The target is an alpha-1,2-fucosyltransferase from Phocaeicola vulgatus. The binding site spans several helices and neighbouring loops, where aromatic and aliphatic side chains lie among polar and charged ones.

Target sequence: MSEKNQSLLKDIQNSNSVGVHIRRGDYMTKQNLVIFGNICTQKYYHDAIRIITEKVNDAVFYVFSDDISWVQTHLDIPNAVYVNWNTGESSIYDMYLMSSCKYNIIANSTFSYWAARLNKKTNMVIYPSKWYNTFTPDIFPESWCGI

Starting design, a 67-residue minibinder with two helices: DDDDDDDDDDAEILEFYRDRLEELLEYAERVFRRNKRRLSPEHRRLIYENLIQQGREILRRFDRRLQ

Predicted structure:
């Protein structure tokens, strides 16, 4: 694991860390918009962040996304750290880092779903209560917070 | 003079996460097989292809990193 990832892991472990996942890339194609689109909206992320900031003092938001540029221009994430260096085969380190956070805000994305499922120490997982536009499978632990 | 313990811990941590993911996927596959008759063909395809198969692709990424 790179020195950058080792340092970030230490910061995550020593803070009120919130892993935030935003999936946009292939979800914006016409085919994928029908199934996955308009679920993890700006409102979803703002509502999720508000829940955390109202409950947690000095939260640090570690932002994982395939479209960091969009996130920086469209979401107002307080105290944000953008994790934008784990590309390609190194993306498994993003999963490890997300699963090490004390809180998770996930997208309707397999990547962040499994990251949160691997997170045994999480204080709260916030997920979109609508998962596919056509239905929502019963895959969420009862301890998770659907919004 | 970097300590080789960090590299050993990295592989050990990744292997732990890889093994846990495999356990979760096996469980999810069992639940899917037991319940798939209650799902429409479209819902079966979404759960299997999007959730389970993508999870197995993540598992393959762990395996490639550990080689």
């Amino acid at each position: 694991m790179s020195e950058k990832n080792q340092s970030l892991l230490k910061d995550i472990q020593n803070s009120n860390s919130v892993g935030v996942h935003i999936r946009r890339g292939d979800y914006m194609t016409k085919q994928n918009l029908v199934i996955f689109g308009n679920i993890c909206t700006q409102k979803y992320y703002h509502d999720a962040i508000r829940i955390i900031t109202e409950k947690v003092n000095d939260a640090v938001f570690y932002v994982f996304s395939d479209d960091i540029s969009w996130v920086q221009t469209h979401l107002d994430i307080p105290n944000a750290v953008y994790v934008n260096w784990n590309t390609g085969e190194s993306s498994i380190y993003d999963m490890y880092l997300m699963s090490s956070c004390k809180y998770n805000i996930i997208a309707n994305s397999t990547f962040s779903y499994w990251a949160a499922r691997l997170n045994k120490k999480t204080n709260m997982v916030i997920y979109p209560s609508k998962w596919y536009n056509t239905f929502t499978p019963d895959i969420f632990p009862e301890s998770w917070c659907g919004i | 003079d970097d300590d080789d313990d960090d590299d050993d811990d990295d592989a050990e941590i990744l292997e732990f996460y890889r093994d846990r993911l495999e356990e979760l996927l096996e469980y999810a596959e069992r639940v899917f097989r037991r319940n798939k008759r209650r799902l429409s063909p479209e819902h079966r395809r979404l759960i299997y292809e999007n959730l389970i198969q993508q999870g197995r692709e993540i598992l393959r990424r762990f395996d490639r990193r550990l080689q």

All structures and changes in binding described here come from computation, not measurement. Substitutions always refer to the binder, and each mutant is built from, and compared with, the best design so far.

## Mutant 1: R20K and R65A

In the R20K/R65A mutant, the predicted bond with the target is weaker than in the starting design. On the first helix, R20 lies near the like-charged target K120, whereas K20 packs against target L118. On the second, R65 rests on target I92 and hydrogen-bonds to Y93, while alanine only grazes I92. That loss may outweigh any benefit at position 20, although the two effects are not separated.

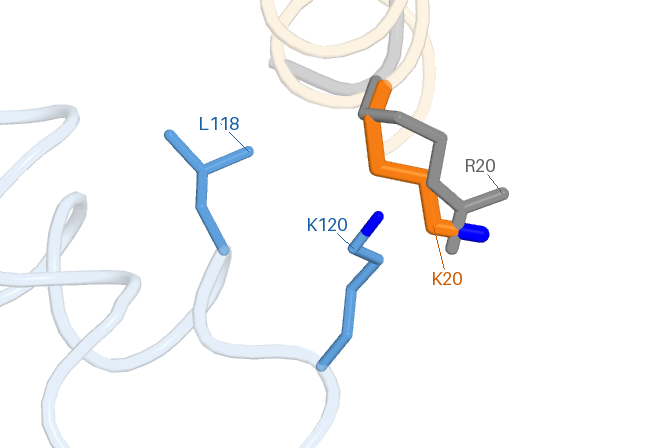
R20K beside target L118 and K120, with the old side chain in gray, the new one in orange and target residues in blue. Only one of the repeated predictions is pictured each time, with dashes for its possible hydrogen bonds; a bond that most other predictions lack is treated as absent in the text.

## Mutant 2: N50E and I58T

With N50E and I58T, predicted binding moves sharply downward. Both positions are on the second helix. N50 packs on target F36 and Y132, hydrogen-bonds to Y132, and bonds to T110 through its backbone; I58 lies against target M95 and F111. No reliable pose emerges for the mutant. A charge among aromatic rings and a smaller, more polar residue on a hydrophobic patch could each be costly.

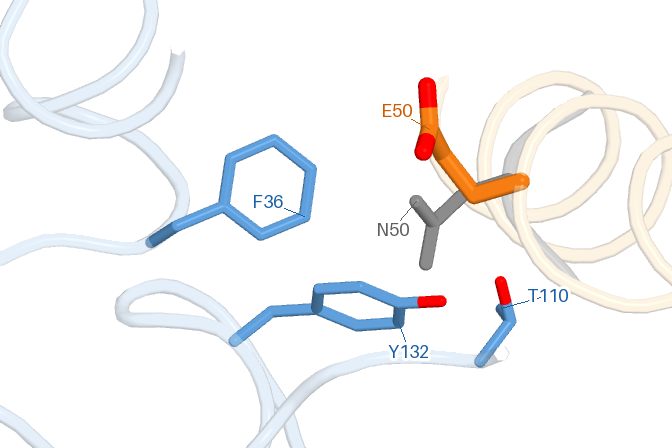
N50E with target F36, T110 and Y132.

## Mutant 3: L21I and N50S

Carrying L21I and N50S, the binder forms a predicted interaction far weaker than that of the best design so far. L21, on the first helix, packs against target W114, and isoleucine branches closer to the backbone, which may spoil the fit. Serine offers target F36 and Y132 less surface than asparagine. Both explanations are tentative, since the mutant cannot be placed with confidence.

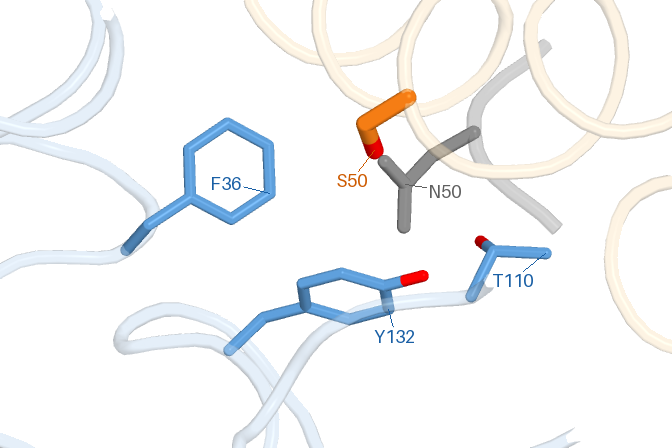
N50S with target F36, T110 and Y132.

## Mutant 4: L46I and N50G

The L46I/N50G mutant, set against the best design so far, is a much weaker binder in the prediction. L46, a turn before N50, contacts target I35, Y132 and F135. Isoleucine reshapes that surface, while glycine removes the side chain at position 50 and tends to destabilize helices. The pose is again uncertain, and either substitution could be responsible.

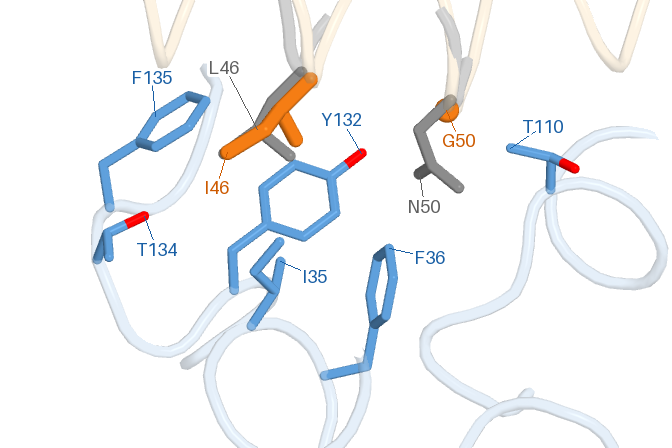
L46I and N50G amid target I35, F36, T110, Y132, T134 and F135.

## Mutant 5: L24Y and E42D

Together, L24Y and E42D seem to hurt predicted binding badly. Y24, on the first helix, touches the same target residues as leucine: W114, R117 and L118. Position 42, on the second helix, has no lasting target contact before or after. The contacts therefore do not explain the drop, though the bulk of tyrosine or the lower helix propensity of aspartate might contribute.

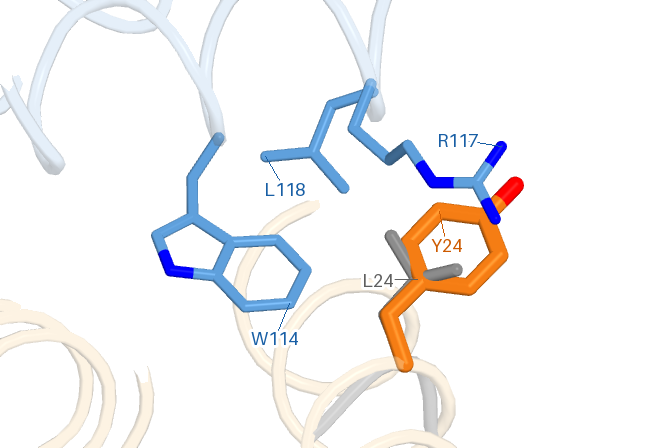
L24Y against target W114, R117 and L118.

## Mutant 6: L14Q and R61M

Built with L14Q and R61M, this mutant is expected to be by far the weaker binder. L14, on the first helix, packs on target I92 and Y93; R61, on the second, packs on I92 and hydrogen-bonds to target S91. Glutamine makes a hydrophobic contact polar, and the methionine side chain cannot donate the hydrogen bond. Either could matter, but there is no dependable pose to inspect.

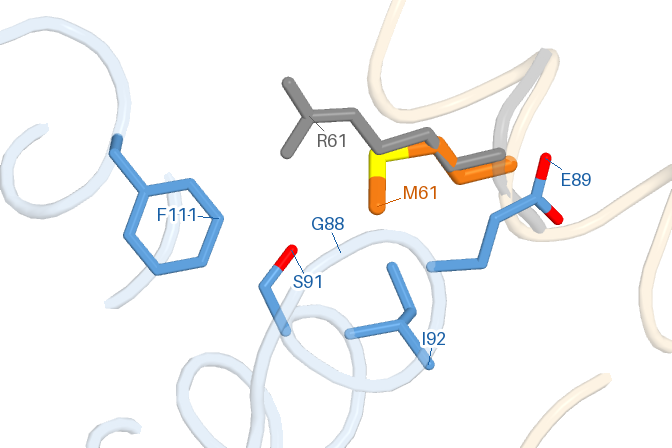
R61M near target G88, E89, S91, I92 and F111.

## Mutant 7: L25V and R61K

In the L25V/R61K mutant, the modelled bond with the target is stronger than in the best design so far. V25, on the first helix, still packs on target W114. K61 preserves the positive charge, the hydrogen bond to target S91 and the packing on I92. Elsewhere, binder L51 takes over from Q54 in packing on target T110, and binder F62 leaves target M95. These modest rearrangements do not clearly account for the gain. Both substitutions are carried forward.

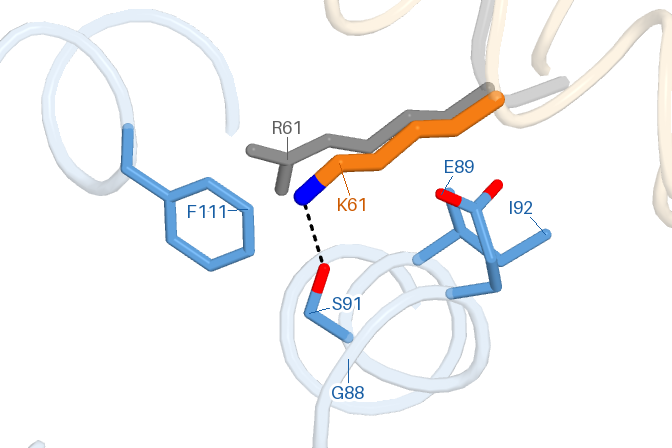
R61K near target G88, E89, S91, I92 and F111.

## Mutant 8: N50V and L51H

With N50V and L51H, predicted binding moves upward. The pose shifts. V50 retains asparagine's contact with target F36, trades Y132 for target Y27, and hydrogen-bonds through its backbone to target R23. L51 had packed on target T110, Y113, W114 and I139, with a backbone bond to W114. H51 instead packs on target F36, T110 and Y132, hydrogen-bonds to target Y27, Y132 and the N108 backbone, and bonds to T110 through its own backbone.

Histidine plausibly suits this spot because its ring can both pack among aromatics and pair with their hydroxyl groups, while valine supplies a nonpolar neighbour. Binder Y17 also gains contacts with target M95 and S99, although binder L14, H43 and L46 lose contact with target I92, F135 and Y132, respectively. The credit belongs to the pair, and both are kept.

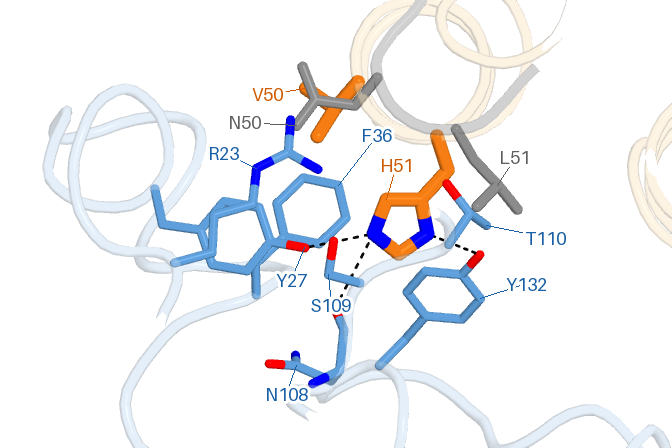
L51H and N50V with target R23, Y27, F36, N108, S109, T110 and Y132, the old binder overlaid on the new pose.

## Mutant 9: E42D and H51V

Carrying E42D and H51V, the binder is predicted to interact far more weakly than the best design so far. E42 only brushes target Q31, whereas the H51 ring hydrogen-bonds to target Y27, Y132 and the N108 backbone. Valine cannot make those bonds, and no trustworthy pose results. H51V is the likelier cause, though E42D was also present in mutant 5 and cannot be dismissed.

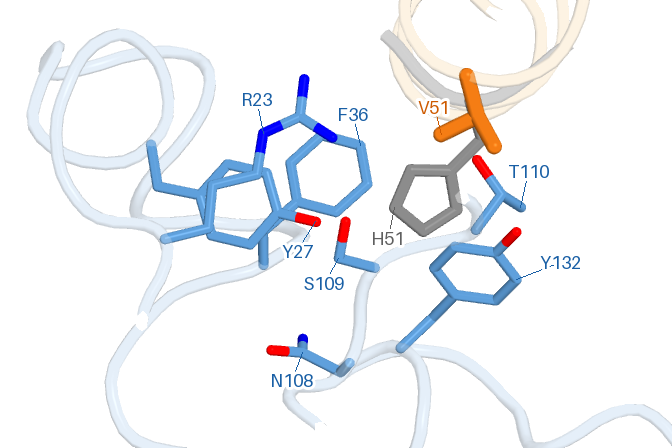
H51V with target R23, Y27, F36, N108, S109, T110 and Y132, the mutant overlaid on the earlier design's pose.

## Mutant 10: K61M and F62V

The K61M/F62V mutant, set against the best design so far, is a much weaker predicted binder. K61 now hydrogen-bonds to target S91 and the G88 backbone and packs on E89 and I92; F62 also covers I92. Methionine removes the charged donor and valine shrinks the hydrophobic cover. The pose is unreliable, as with methionine in mutant 6, suggesting that position 61 needs a donor or positive charge.

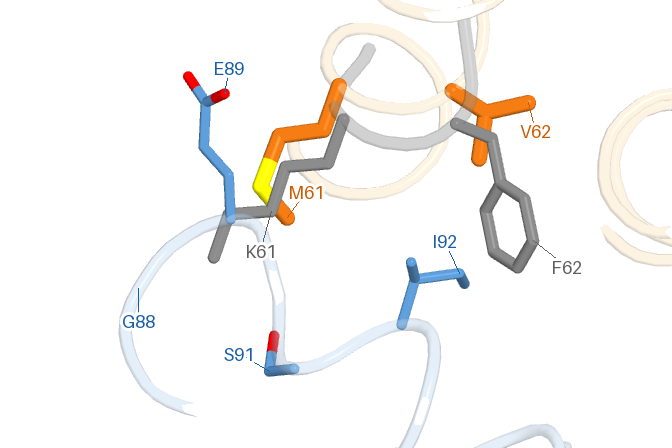
K61M and F62V beside target G88, E89, S91 and I92.

## Mutant 11: I47L and R65E

The combination of I47L and R65E appears very damaging to predicted binding. I47, on the second helix, packs on target I35, F36 and Y132, but L47 meets F135 and P137 in a shifted pose. Binder R20, H43 and L46 gain contacts, while Y17 loses its hydrogen bonds to target M95 and S99. E65 keeps arginine's contacts with target I92 and Y93, yet brings a negative charge to the region of target E89. The shift or the charge reversal may underlie the decline.

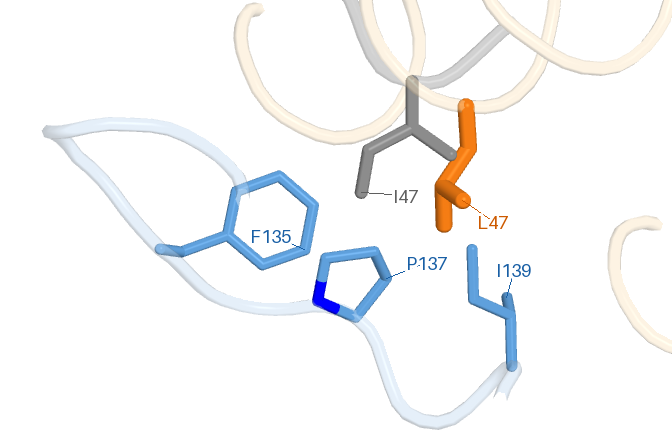
I47L with target F135, P137 and I139, the old binder overlaid on the new pose.

## Mutant 12: R20Y and I58K

Made with R20Y and I58K, this mutant is computed to be much the weaker binder. R20 scarcely reaches target L118, while I58 packs on target M95, F111 and W114. The mutant adopts a different pose, with Y20 against M95 and W114 and K58 making no stable contact. Lysine is probably ill suited to this hydrophobic patch, in keeping with the result for threonine in mutant 2, although tyrosine may also draw the binder out of place.

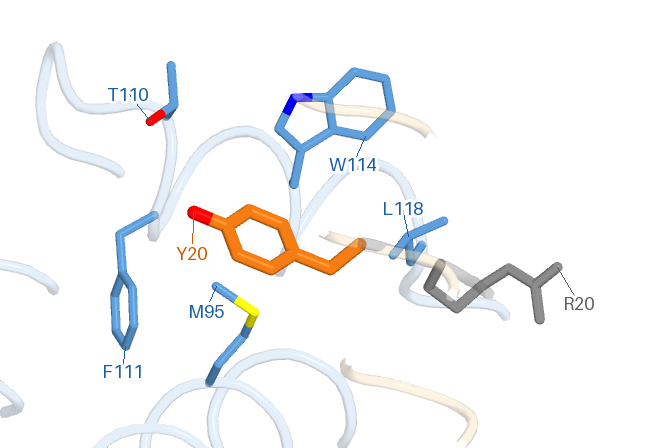
R20Y with target M95, T110, F111, W114 and L118, the old binder overlaid on the new pose.

## Mutant 13: D2N and F16Y

In the D2N/F16Y mutant, the predicted bond with the target is stronger than in the best design so far. Neither position 2, in the acidic N-terminal loop, nor position 16, on the first helix, holds a persistent target contact before or after. Binder R38 newly packs on target F135, but how the substitutions help is unclear from the contacts. Both are carried forward.

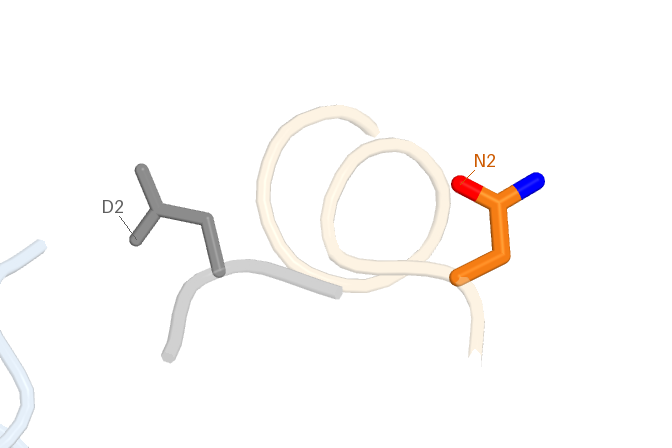
D2N, with the old binder overlaid on the new pose and no target residue near enough to be drawn.

## Mutant 14: V31Q and H51V

With V31Q and H51V, predicted binding turns steeply downward. V31, on the first helix, packs on target I139, a nonpolar partner less suited to glutamine. H51V again removes the ring that bonds to target Y27, Y132 and N108, and the pose is again uncertain. The recurrence with a different accompanying substitution strengthens the case for histidine without isolating it.

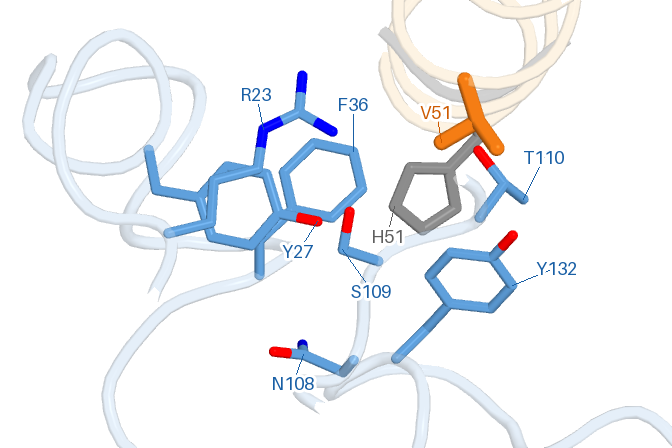
H51V with target R23, Y27, F36, N108, S109, T110 and Y132, the mutant overlaid on the earlier design's pose.

## Mutant 15: D8A and V31D

Carrying D8A and V31D, the binder forms a modelled interaction far weaker than that of the best design so far. Position 8, early in the first helix, has no regular target contact as either residue. D31 still touches target I139, but sets a charge against a hydrocarbon side chain. Binder Y17 loses target M95, and binder R38 loses target F135. Together with mutant 14, this suggests that position 31 prefers a nonpolar residue.

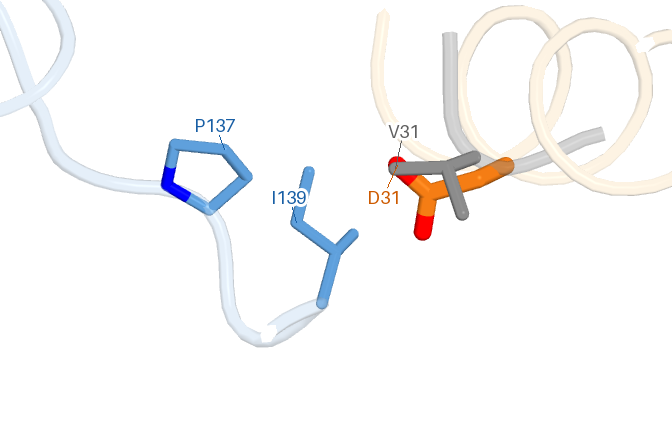
V31D beside target P137 and I139.

## Mutant 16: Q54G and R65K

The Q54G/R65K mutant, set against the best design so far, is expected to bind much more weakly. Q54, midway along the second helix, hydrogen-bonds to target R23 and T110 and packs on F111; glycine keeps none of this. K65 packs on target E89 and I92 but lacks arginine's bond to Y93. Binder R20 gains target L118, but binder Y17 and V50 lose target M95 and Y27, and binder E57 approaches the like-charged target E89. The lost hydrogen bonds and a more flexible helix are plausible causes.

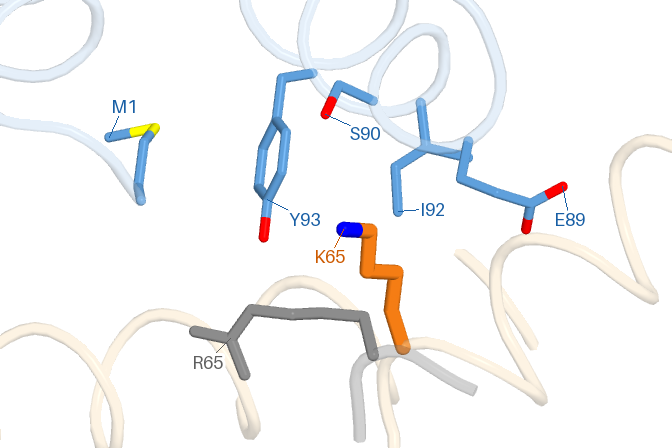
R65K with target M1, E89, S90, I92 and Y93.

## Overall best design

The best design is mutant 13, which carries D2N, F16Y, L25V, N50V, L51H and R61K. It is predicted to bind far more strongly than the starting design, and its interface is modelled with confidence.

Final sequence: DNDDDDDDDDAEILEYYRDRLEELVEYAERVFRRNKRRLSPEHRRLIYEVHIQQGREILRKFDRRLQ

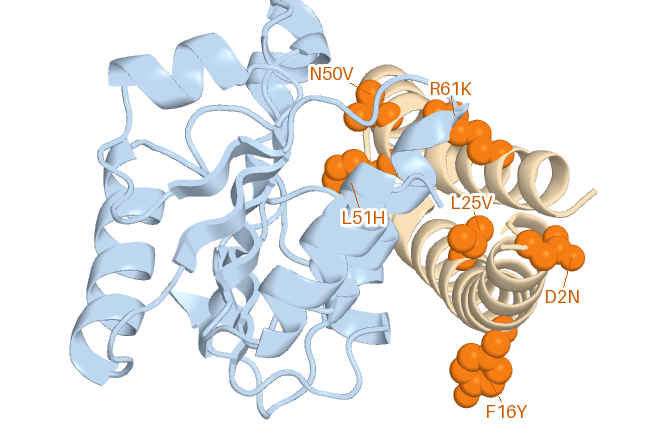
The whole final complex, with the target in pale blue, the binder in pale orange and side chains that differ from the start as orange spheres.

## What the predictions favor

Because every mutant carries two substitutions, preferences at single positions are inferences. The predictions favor a hydrophobic face, with binder L21, L24, V25 and I58 around target W114 and its neighbours, V31 on target I139, and I47 and V50 on target F36. Binder Y17 combines packing with hydrogen bonds to target S99 and the M95 backbone.

Within that face, they favor polar side chains that have partners: binder H51 for target Y27, Y132 and N108, and binder Q54 for target R23 and T110. At the end of the second helix, they favor basic residues with long stems, with K61 reaching target G88 and S91, R64 forming a salt bridge with target E89, and R65 bonding to target Y93, while F62 covers target I92.

They disfavor polar or charged residues at binder positions 31 and 58, valine at 51, methionine at 61, glycine at 50 or 54, and replacement of R65. Even the conservative L21I, L46I and I47L appear only in mutants with much weaker predicted binding, so matching hydrophobicity may not suffice without matching shape.